Antibody variants against a cyanobacterial sulfurtransferase

The target is a rhodanese-related sulfurtransferase from Cyanophyceae, the cyanobacteria. The site is a short helix and the loops and strands around it, where positively charged side chains sit beside hydrophobic ones.

Target sequence: MINGSRSGHMSLLHGSDFLQKAAAARLQIREVDAKGVKHLIADGATVIDVREAEEFEAGHIPGAINVRSSILSQQAPRILKDQAHSLVVVCAGGNRSAIAALELQALGYTAVASLQAGLRDWPDALVRPVAAGC

The starting antibody Fv: VH: QVQLVQSGAEVKKPGASVKVSCKGSGYTFTSHNMHWVRQAPGQRLEWIGEIMTKSGQAYYNQKFKGRVTLTVDISASTAYMELSSLRSEDTAVYYCARDVLAGRLGYALDVWGQGTLVTVSS VL: DVVMTQSPLSLPVTPGEPASISCRSSQSLDSKLWLKFFNWYLQKPGQSPQLLIYGVSNRASGVPDRFSGSGSGTDFTLKISRVEAEDVGVYYCMQISLLSDTFGQGTKVEIK

Here is the predicted structure of the unmutated complex.
């Protein structure tokens, strides 16, 4: 049982170094709740979902772009060419997205927020990919 | 006047390499990234890759499996594409094209070079 | 990879009449990329491609207003309200994704 952590399942998937890195990242980034994400989307922000593809395919925020966390820092200069554009980073519990938000800030992205509690507590219906044909 | 001028046509044998140049003028070279696209006779346009002109970081279409290398010489405002281990199916016109931001995200290829025909024949 | 399928592949037209070109992606861009950037390029005979439409519906500089783009999800359309003789050539849709950028097969527009 994790010390009042809102993402207790994350500790079972990752070691203590990951949790320490996420905690350190949260001190240096902007975090928002789901209401904040909706306001940012309404103002034109892009949602970056850093979960693995299988998690994304199972359900995600409408319009989100999936870039798994392990490749985000390498790929961002190619796919997110406007470093001033508003970005919201999300994952299941908020830890991977916190680390990813710090990585984007280090690359020069100036308007980055992370969804604090992750998609686990997302209040609206999530969408799945539309199958071609059928 | 923004322009991309490419090196001239090349005839190569299978197994050789080719290096195509693309010189940009009329703009700040490092303010736009460079893409490479080819077109085999009668075929669709095919994206080869992109190079970040300021950093030299390149990204490639996996189809080429390490046969392509993109480089830049910032002082000469010139991008290069080298394709090695040439095969007959690499016969194509090779284009460079610079990008611009398109809306909030994404890009468009707004200026294209004149194309460089590479013919691979035995 | 996302496969882009254009229809028709050949489009004979009479000057003055409308034309419509479809482009369908094999996967919904909503599920993989918010970047639903669908660009359209025109390659006139003997020329390099030129940008026609960017971001689904925005005309590039100098492109006549008879060209318009629309679409969402898997289905995108380029329309020419009144074809002119100078509009002949091959039209390519292009999508931008994380893993690769891909073009459609092209639609050859020709008179008659």
């Amino acid at each position: 049982m994790i010390n009042g952590s809102r993402s207790g399942h994350m500790s079972l998937l990752h070691g203590s170094d990951f949790l320490q890195k996420a905690a350190a990242a949260r001190l240096q980034i902007r975090e928002v709740d789901a209401k904040g994400v909706k306001h940012l989307i309404a103002d034109g922000a892009t949602v970056i979902d850093v979960r693995e593809a299988e998690e994304f395919e199972a359900g995600h925020i409408p319009g989100a772009i999936n870039v798994r966390s392990s490749i985000l820092s390498q790929q961002a200069p190619r796919i997110l060419k406007d470093q001033a554009h508003s970005l919201v980073v999300v994952c299941a519990g908020g830890n991977r997205s916190a680390i990813a938000a710090l990585e984007l800030q280090a690359l020069g992205y100036t308007a980055v927020a992370s969804l604090q509690a992750g998609l686990r507590d997302w209040p609206d219906a999530l969408v799945r990919p539309v199958a071609a044909g059928c | 006047q923004v322009q991309l001028v490419q090196s001239g046509a090349e005839v190569k044998k299978p197994g050789a390499s080719v290096k195509v140049s693309c010189k940009g003028s009329g703009y700040t070279f490092t303010s736009h990234n460079m893409h490479w696209v080819r077109q085999a006779p009668g075929q669709r346009l095919e994206w080869i890759g992109e190079i970040m002109t300021k950093s030299g970081q390149a990204y490639y279409n996996q189809k080429f499996k390490g046969r392509v290398t993109l480089t830049v010489d910032i002082s000469a405002s010139t991008a290069y594409m080298e394709l090695s281990s040439l095969r007959s199916e690499d016969t194509a016109v090779y284009y460079c094209a610079r990008d611009v931001l398109a809306g909030r995200l994404g890009y468009a290829l707004d200026v294209w070079g004149q194309g460089t025909l590479v013919t691979v024949s035995s | 990879d996302v496969v882009m399928t254009q229809s028709p592949l050949s489009l004979p037209v009479t000057p003055g009449e409308p034309a419509s070109i479809s482009c369908r992606s094999s996967q919904s861009l909503d599920s993989k990329l918010w970047l639903k950037f669908f660009n359209w390029y025109l390659q006139k005979p003997g020329q390099s491609p030129q940008l026609l439409i960017y971001g689904v519906s925005n005309r590039a500089s100098g492109v006549p207003d008879r060209f318009s783009g629309s679409g969402s999800g898997t289905d995108f359309t380029l329309k020419i309200s009144r074809v002119e003789a100078e509009d002949v050539g091959v039209y390519y849709c292009m999508q931008i994704s994380l893993l690769s950028d891909t073009f459609g097969q092209g639609t050859k527009v020709e008179i008659k």

Nothing here has been measured: the structures and every effect on binding are a model's predictions. Numbering runs sequentially along each chain and follows no antibody scheme. Antibody residues carry a VH or VL label, and unlabelled residues belong to the target.

At the start, VH Glu50 forms salt bridges with Arg78 and Lys81, while VL Asp101 pairs with Arg78 and VH Asp99 with Lys81. Aromatic and aliphatic side chains pack around these charges. Each trial modifies the best design so far and is compared with it.

Trial 1. VH Y59Q replaces a CDR-H2 tyrosine that hydrogen-bonds to the Gln74 backbone and lies against Gln75 and Arg78. VL D30T changes a CDR-L1 aspartate that grazes His60 and Ala64. The variant ranks lower and is dropped. The model cannot place it reliably, but losing the ring's broad packing surface is a plausible cost.

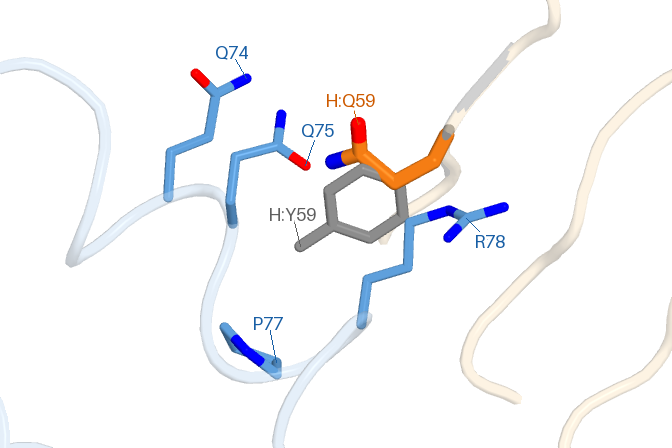
VH Y59Q overlaid on the earlier pose, with the old side chain gray, the new one orange, and target Gln74, Gln75 and Arg78 blue. Dashes in these pictures mark polar contacts in a single prediction; a bond that most other predictions lack is treated as absent in the text.

Trial 2. VH E50K reverses the charge that pairs with Arg78 and Lys81, and VH M52F puts a ring where methionine rests on Pro77. This pair is predicted to bind worse. No dependable pose emerges, though a lysine facing two positive side chains would probably be repelled.

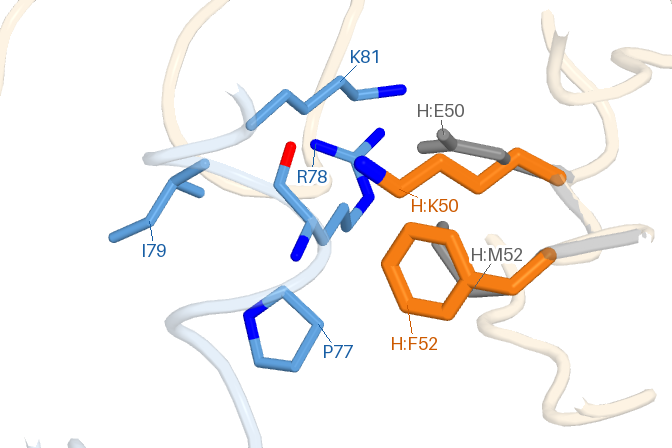
VH E50K and M52F overlaid on the earlier pose, near target Pro77, Arg78 and Lys81.

Trial 3. VH Y59E swaps the tyrosine beside Gln74, Gln75 and Arg78 for an acid. VH R104T shortens a CDR-H3 arginine that reaches the Gly44 backbone and leans on His85. The result scores below the start, and its placement is uncertain. Any attraction to Arg78 apparently fails to repay what the two substitutions remove.

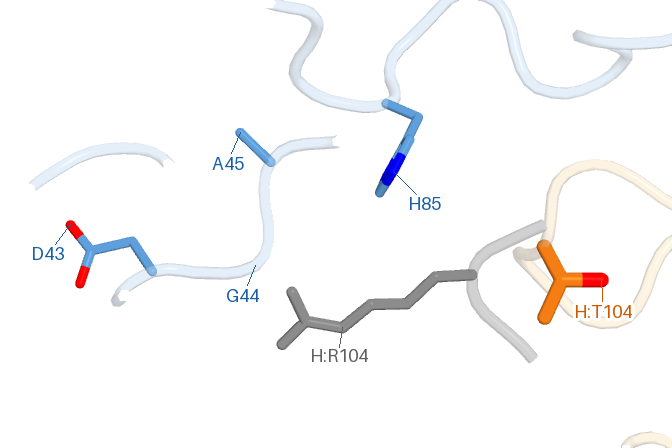
VH R104T overlaid on the earlier pose, near target Gly44 and His85.

Trial 4. VL K32S trims a lysine that brushes Ala64, and VL L98V shortens a CDR-L3 leucine set against Ile79. The variant ranks about the same, so the start is retained. The serine skims Ile65 and the valine still meets Ile79, suggesting that both positions tolerate a smaller side chain.

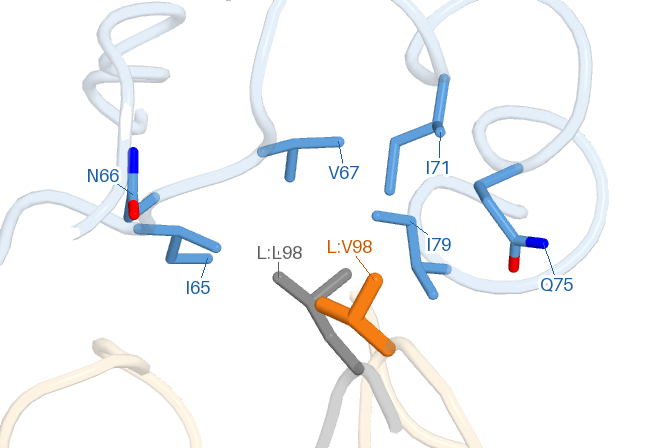
VL L98V with target Val67, Ile71 and Ile79.

Trial 5. VH L101R and L105A replace two CDR-H3 leucines, the first against Lys81 and Asp82, the second against Thr46, Leu80 and His85. Together they rank worse. The geometry is unresolved, but alanine offers less hydrophobic surface, and arginine may bring unwelcome positive charge near Lys81.

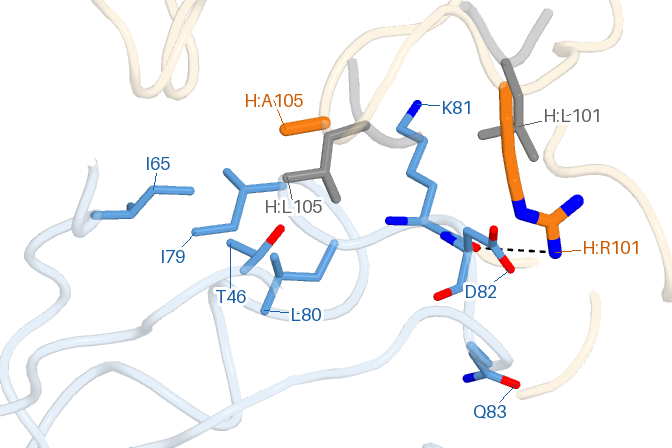
VH L101R and L105A with target Thr46, Leu80, Lys81 and Asp82.

Trial 6. VH E50S removes the acid bridging Arg78 and Lys81, VH R104N shortens the arginine at Gly44 and His85, and VH Y107L replaces a tyrosine lightly touching Arg78 and Lys81. The model ranks this lower and settles on no clear pose. Lost salt bridges are a reasonable suspect, although the three effects cannot be separated.

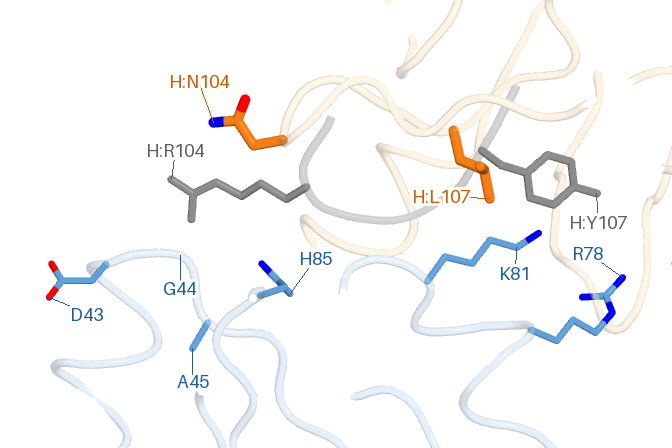
VH R104N and Y107L overlaid on the earlier pose, near target Gly44, Arg78, Lys81 and His85.

Trial 7. VH N33D puts a charge on a CDR-H1 position that just reaches Lys81, and VL L98V shortens the leucine on Ile79. The pair is predicted to bind better and becomes the best design so far. The pose shifts: VH Asp33 forms a salt bridge with Lys81, while VL Val98 makes light contacts around Val67 and Ile79. The added charge pair is the likelier explanation, since the valine came with no gain in trial 4, but neither substitution is tested alone.

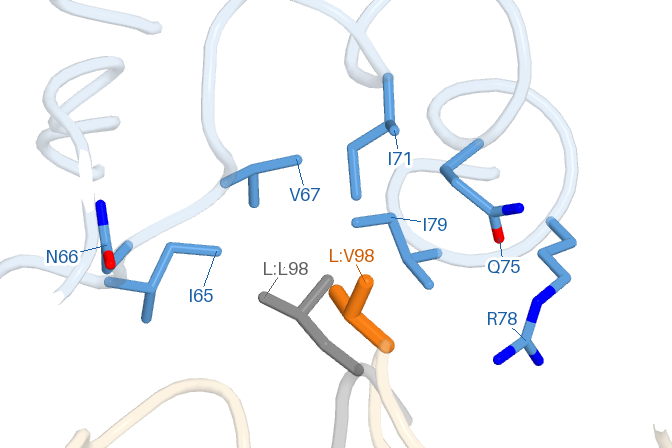
VL L98V with target Val67, Ile71, Gln75, Arg78 and Ile79.

Trial 8. VH E50Y replaces the glutamate, now paired with Lys81, and VL V98W enlarges the valine sitting loosely by Val67, Ile71 and Ile79. This variant scores far below the best design so far. With no trustworthy structure, the inference is that it sacrifices a salt bridge and may crowd the helix with two bulky rings.

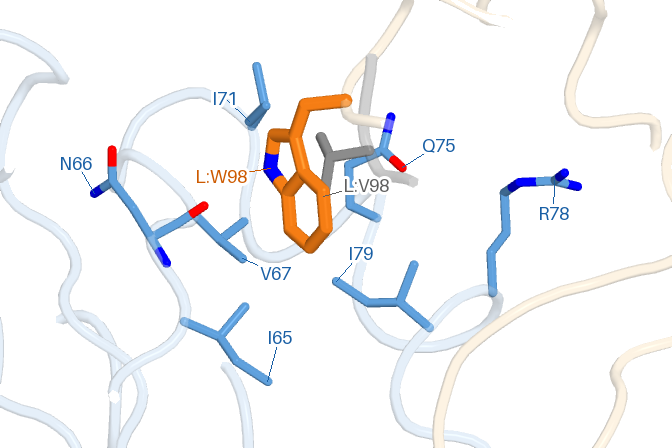
VL V98W with target Val67, Ile71 and Ile79.

Trial 9. VH L105Y changes the leucine on Leu80 and His85, and VL S97Y changes a serine whose backbone hydrogen-bonds to Arg78. Predicted binding is far worse, and the complex is poorly defined. One or both positions may lack room for tyrosine.

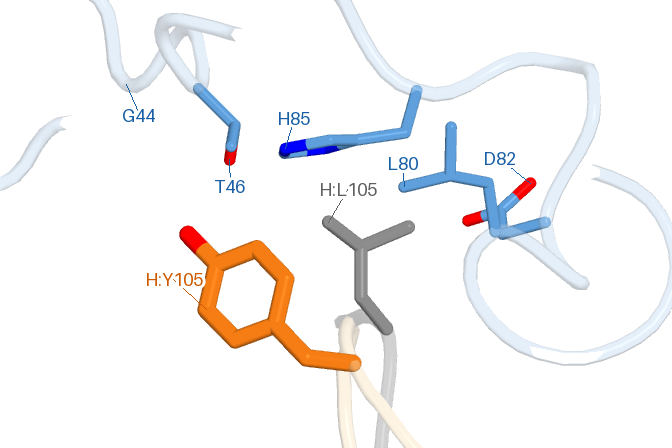
VH L105Y overlaid on the earlier pose, near target Thr46, Leu80 and His85.

Trial 10. VH E50Q neutralizes a partner of Lys81, while VH Y59Q removes the ring along Gln74, Gln75 and Arg78. The design ranks far lower and cannot be placed with confidence. Glutamine keeps roughly the shape of glutamate, so the likely costs are the missing charge, the missing ring, or both.

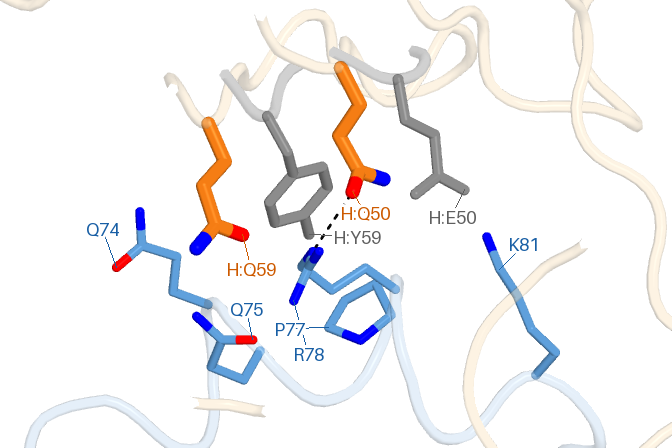
VH E50Q and Y59Q with target Gln74, Gln75, Arg78 and Lys81.

Trial 11. VH Q57E alters a glutamine grazing Gln74 and Pro77, VH L105Y replaces the leucine at Leu80 and His85, and VL S31F enlarges a serine against Ile65. The combination ranks far worse. Its contacts are uncertain, but this second loss involving VH Tyr105 fits the idea that added bulk is hard to accommodate.

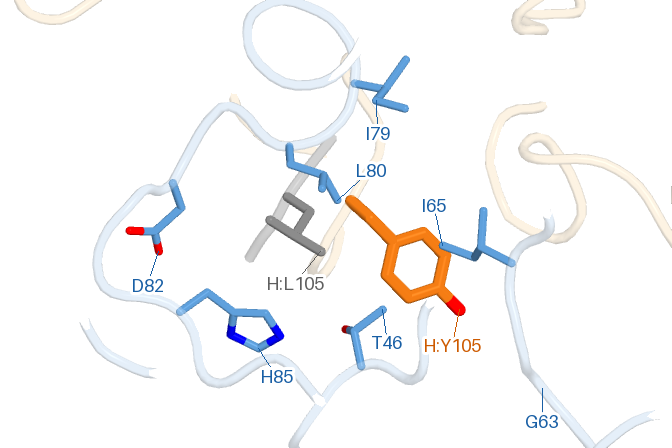
VH L105Y with target Thr46, Leu80 and His85.

Trial 12. VH M52D puts an acid where methionine covers Pro77 and Arg78, and VH R104Q replaces the arginine on His85. The variant scores below the best design so far. The aspartate holds no lasting contact and the glutamine only brushes Asp82 and His85, although VH Glu50 gains packing against Arg78. A short, charged side chain is probably a poor match for proline's nonpolar ring.

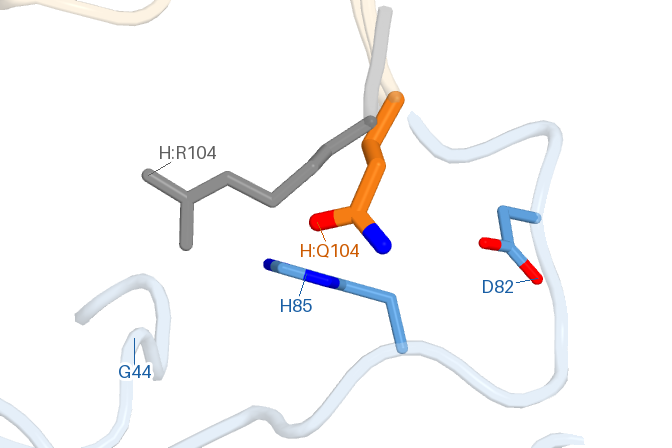
VH R104Q with target Gly44, Asp82 and His85.

Trial 13. VH E50Y exchanges the acid paired with Lys81 for a ring, and VH R104N shortens the arginine against His85. The model predicts far worse binding and offers no firm pose. Every variant lacking VH Glu50 has ranked lower, which points to its charge, though each carries other substitutions too.

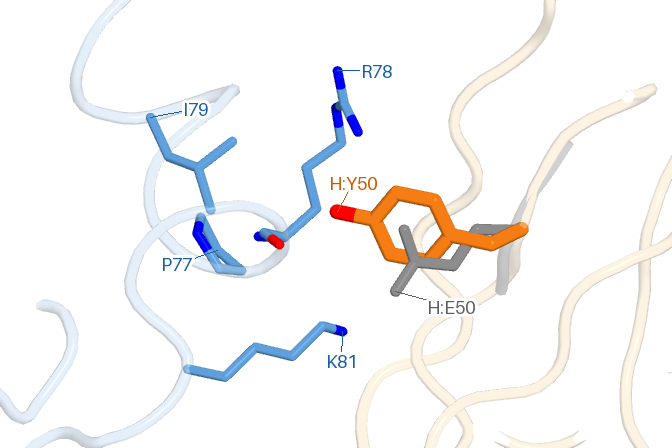
VH E50Y overlaid on the earlier pose, near target Arg78 and Lys81.

Trial 14. VH M52L replaces the methionine on Pro77 and Arg78, and VH Y107L replaces the tyrosine now resting on Lys81. The design ranks far higher, and both substitutions are carried forward. The leucines touch the same residues as their predecessors, so the contacts do not explain the gain. They may simply fit the proline and the hydrocarbon stems of arginine and lysine more snugly. VH Y107L also appeared in trial 6, a reminder that a losing combination does not condemn each member.

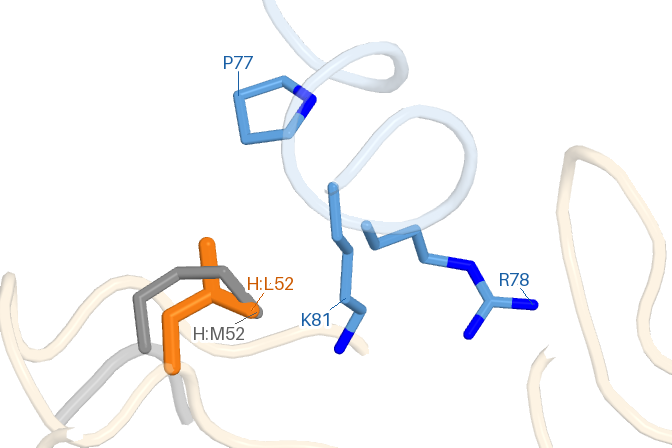
VH M52L with target Pro77, Arg78 and Lys81.

Trial 15. VL K36E changes a lysine with no persistent target contact, VL F37N removes a ring from Ile79, and VL L99E replaces a leucine against Gln75. The trio scores above the best design so far and is kept. VL Glu99 forms a salt bridge with Arg68, lies against Ile71 and Gln75, and makes a backbone hydrogen bond to Gln75. The other two new residues make no steady contact, and VL Val98 and VL Ser100 lose backbone hydrogen bonds to Arg78. Engaging another positive residue plausibly outweighs those losses, but the gain belongs to the set.

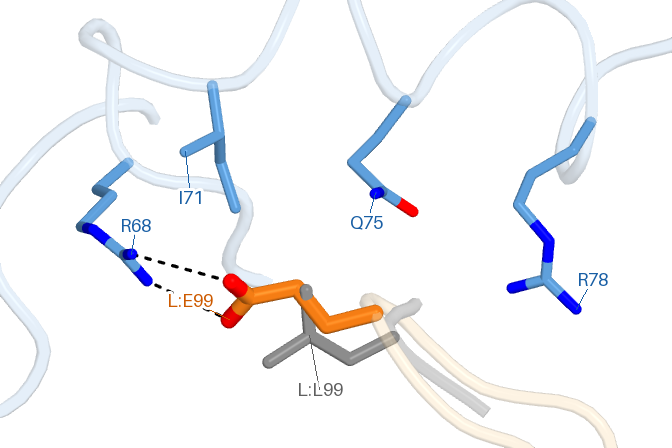
VL L99E with target Arg68, Ile71 and Gln75.

Trial 16. VH Q57N and Y59D shorten two residues that hydrogen-bond to the Gln74 backbone, the tyrosine also covering Gln75 and Arg78. VL V98R replaces the valine on Val67. This variant ranks far lower. Both bonds to Gln74 disappear, VH Asp59 keeps only its packing against Arg78, and VL Arg98 makes glancing contacts. VH Leu52 also leaves Arg78, and VL Leu33 leaves Leu80. The shorter side chains probably cannot reach the backbone, and the arginine may sit badly near Arg78.

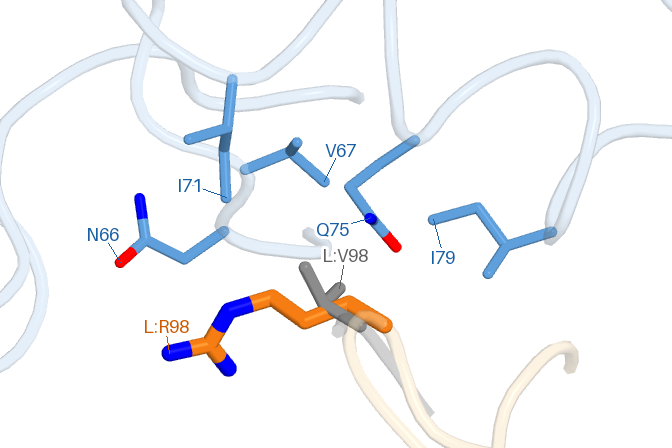
VL V98R with target Asn66, Val67, Gln75 and Ile79.

Trial 17. VL S28F and S31L enlarge two CDR-L1 serines, the first touching Val130, the second hydrogen-bonded to the Gly63 backbone. The pair is predicted to bind far worse. The phenylalanine stays on Val130, and the leucine trades the hydrogen bond for packing against Phe56, Gly63, Ala64 and Ile65. VL Val98 regains its backbone bond to Arg78, but VL Leu33 loses Leu80 and VL Glu99 loses Gln75. The extra bulk seems to buy local contact by unsettling the neighbouring interface.

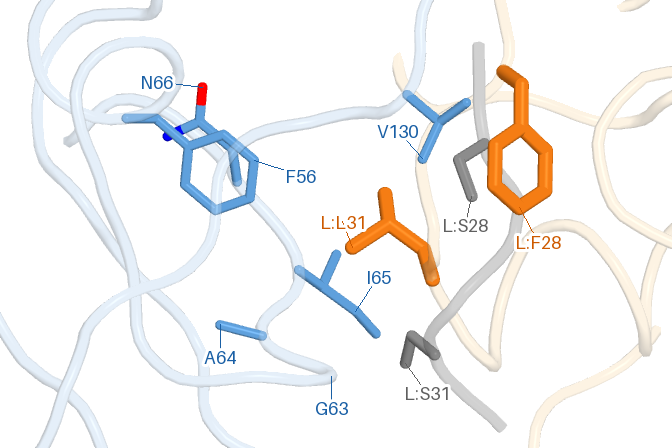
VL S28F and S31L with target Phe56, Gly63, Ile65 and Val130.

The overall best is the design from trial 15, which ranks far better than the start and has a confidently predicted interface. It carries VH N33D, M52L and Y107L, with VL K36E, F37N, L98V and L99E.

Final sequences: VH: QVQLVQSGAEVKKPGASVKVSCKGSGYTFTSHDMHWVRQAPGQRLEWIGEILTKSGQAYYNQKFKGRVTLTVDISASTAYMELSSLRSEDTAVYYCARDVLAGRLGLALDVWGQGTLVTVSS VL: DVVMTQSPLSLPVTPGEPASISCRSSQSLDSKLWLENFNWYLQKPGQSPQLLIYGVSNRASGVPDRFSGSGSGTDFTLKISRVEAEDVGVYYCMQISVESDTFGQGTKVEIK

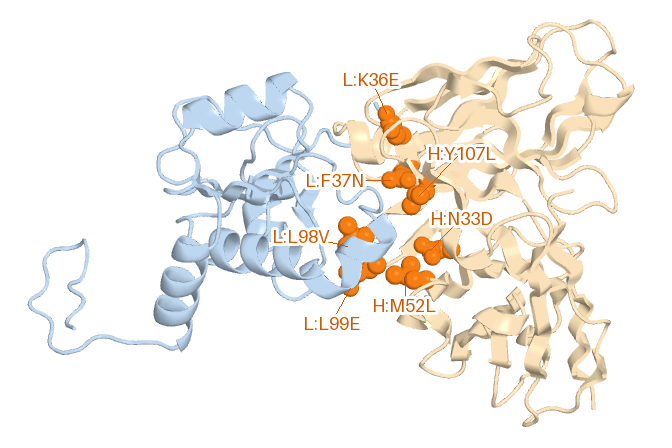
The final complex, with the target pale blue, the antibody pale orange, and side chains that differ from the start as orange spheres.

The predictions favor a binder that meets this target's positive charges with well-placed acids. VH Asp33, Glu50 and Asp99 surround Lys81, VH Glu50 and VL Asp101 hold Arg78, and VL Glu99 reaches Arg68.

Around those pairs, they favor nonpolar packing: leucines at VH 52, 105 and 107, valine at VL 98, and VL Leu33 and Trp34 against Ile65. The rings of VH Trp47 and Tyr59 lie on Arg78. Hydrogen bonds to the target's backbone appear to need suitable reach, with VH Gln57 and Tyr59 extending to Gln74 and the small VL Ser31 meeting Gly63.

The lower-ranked combinations argue against removing the charge at VH 50 or the ring at VH 59, adding positive charge near Arg78 and Lys81, and putting bulky residues at VH 105 or VL 31, 97 and 98. Acids are not favored everywhere, either: variants that place them at VH 52 or 59, where they displace packing side chains, are predicted to bind worse.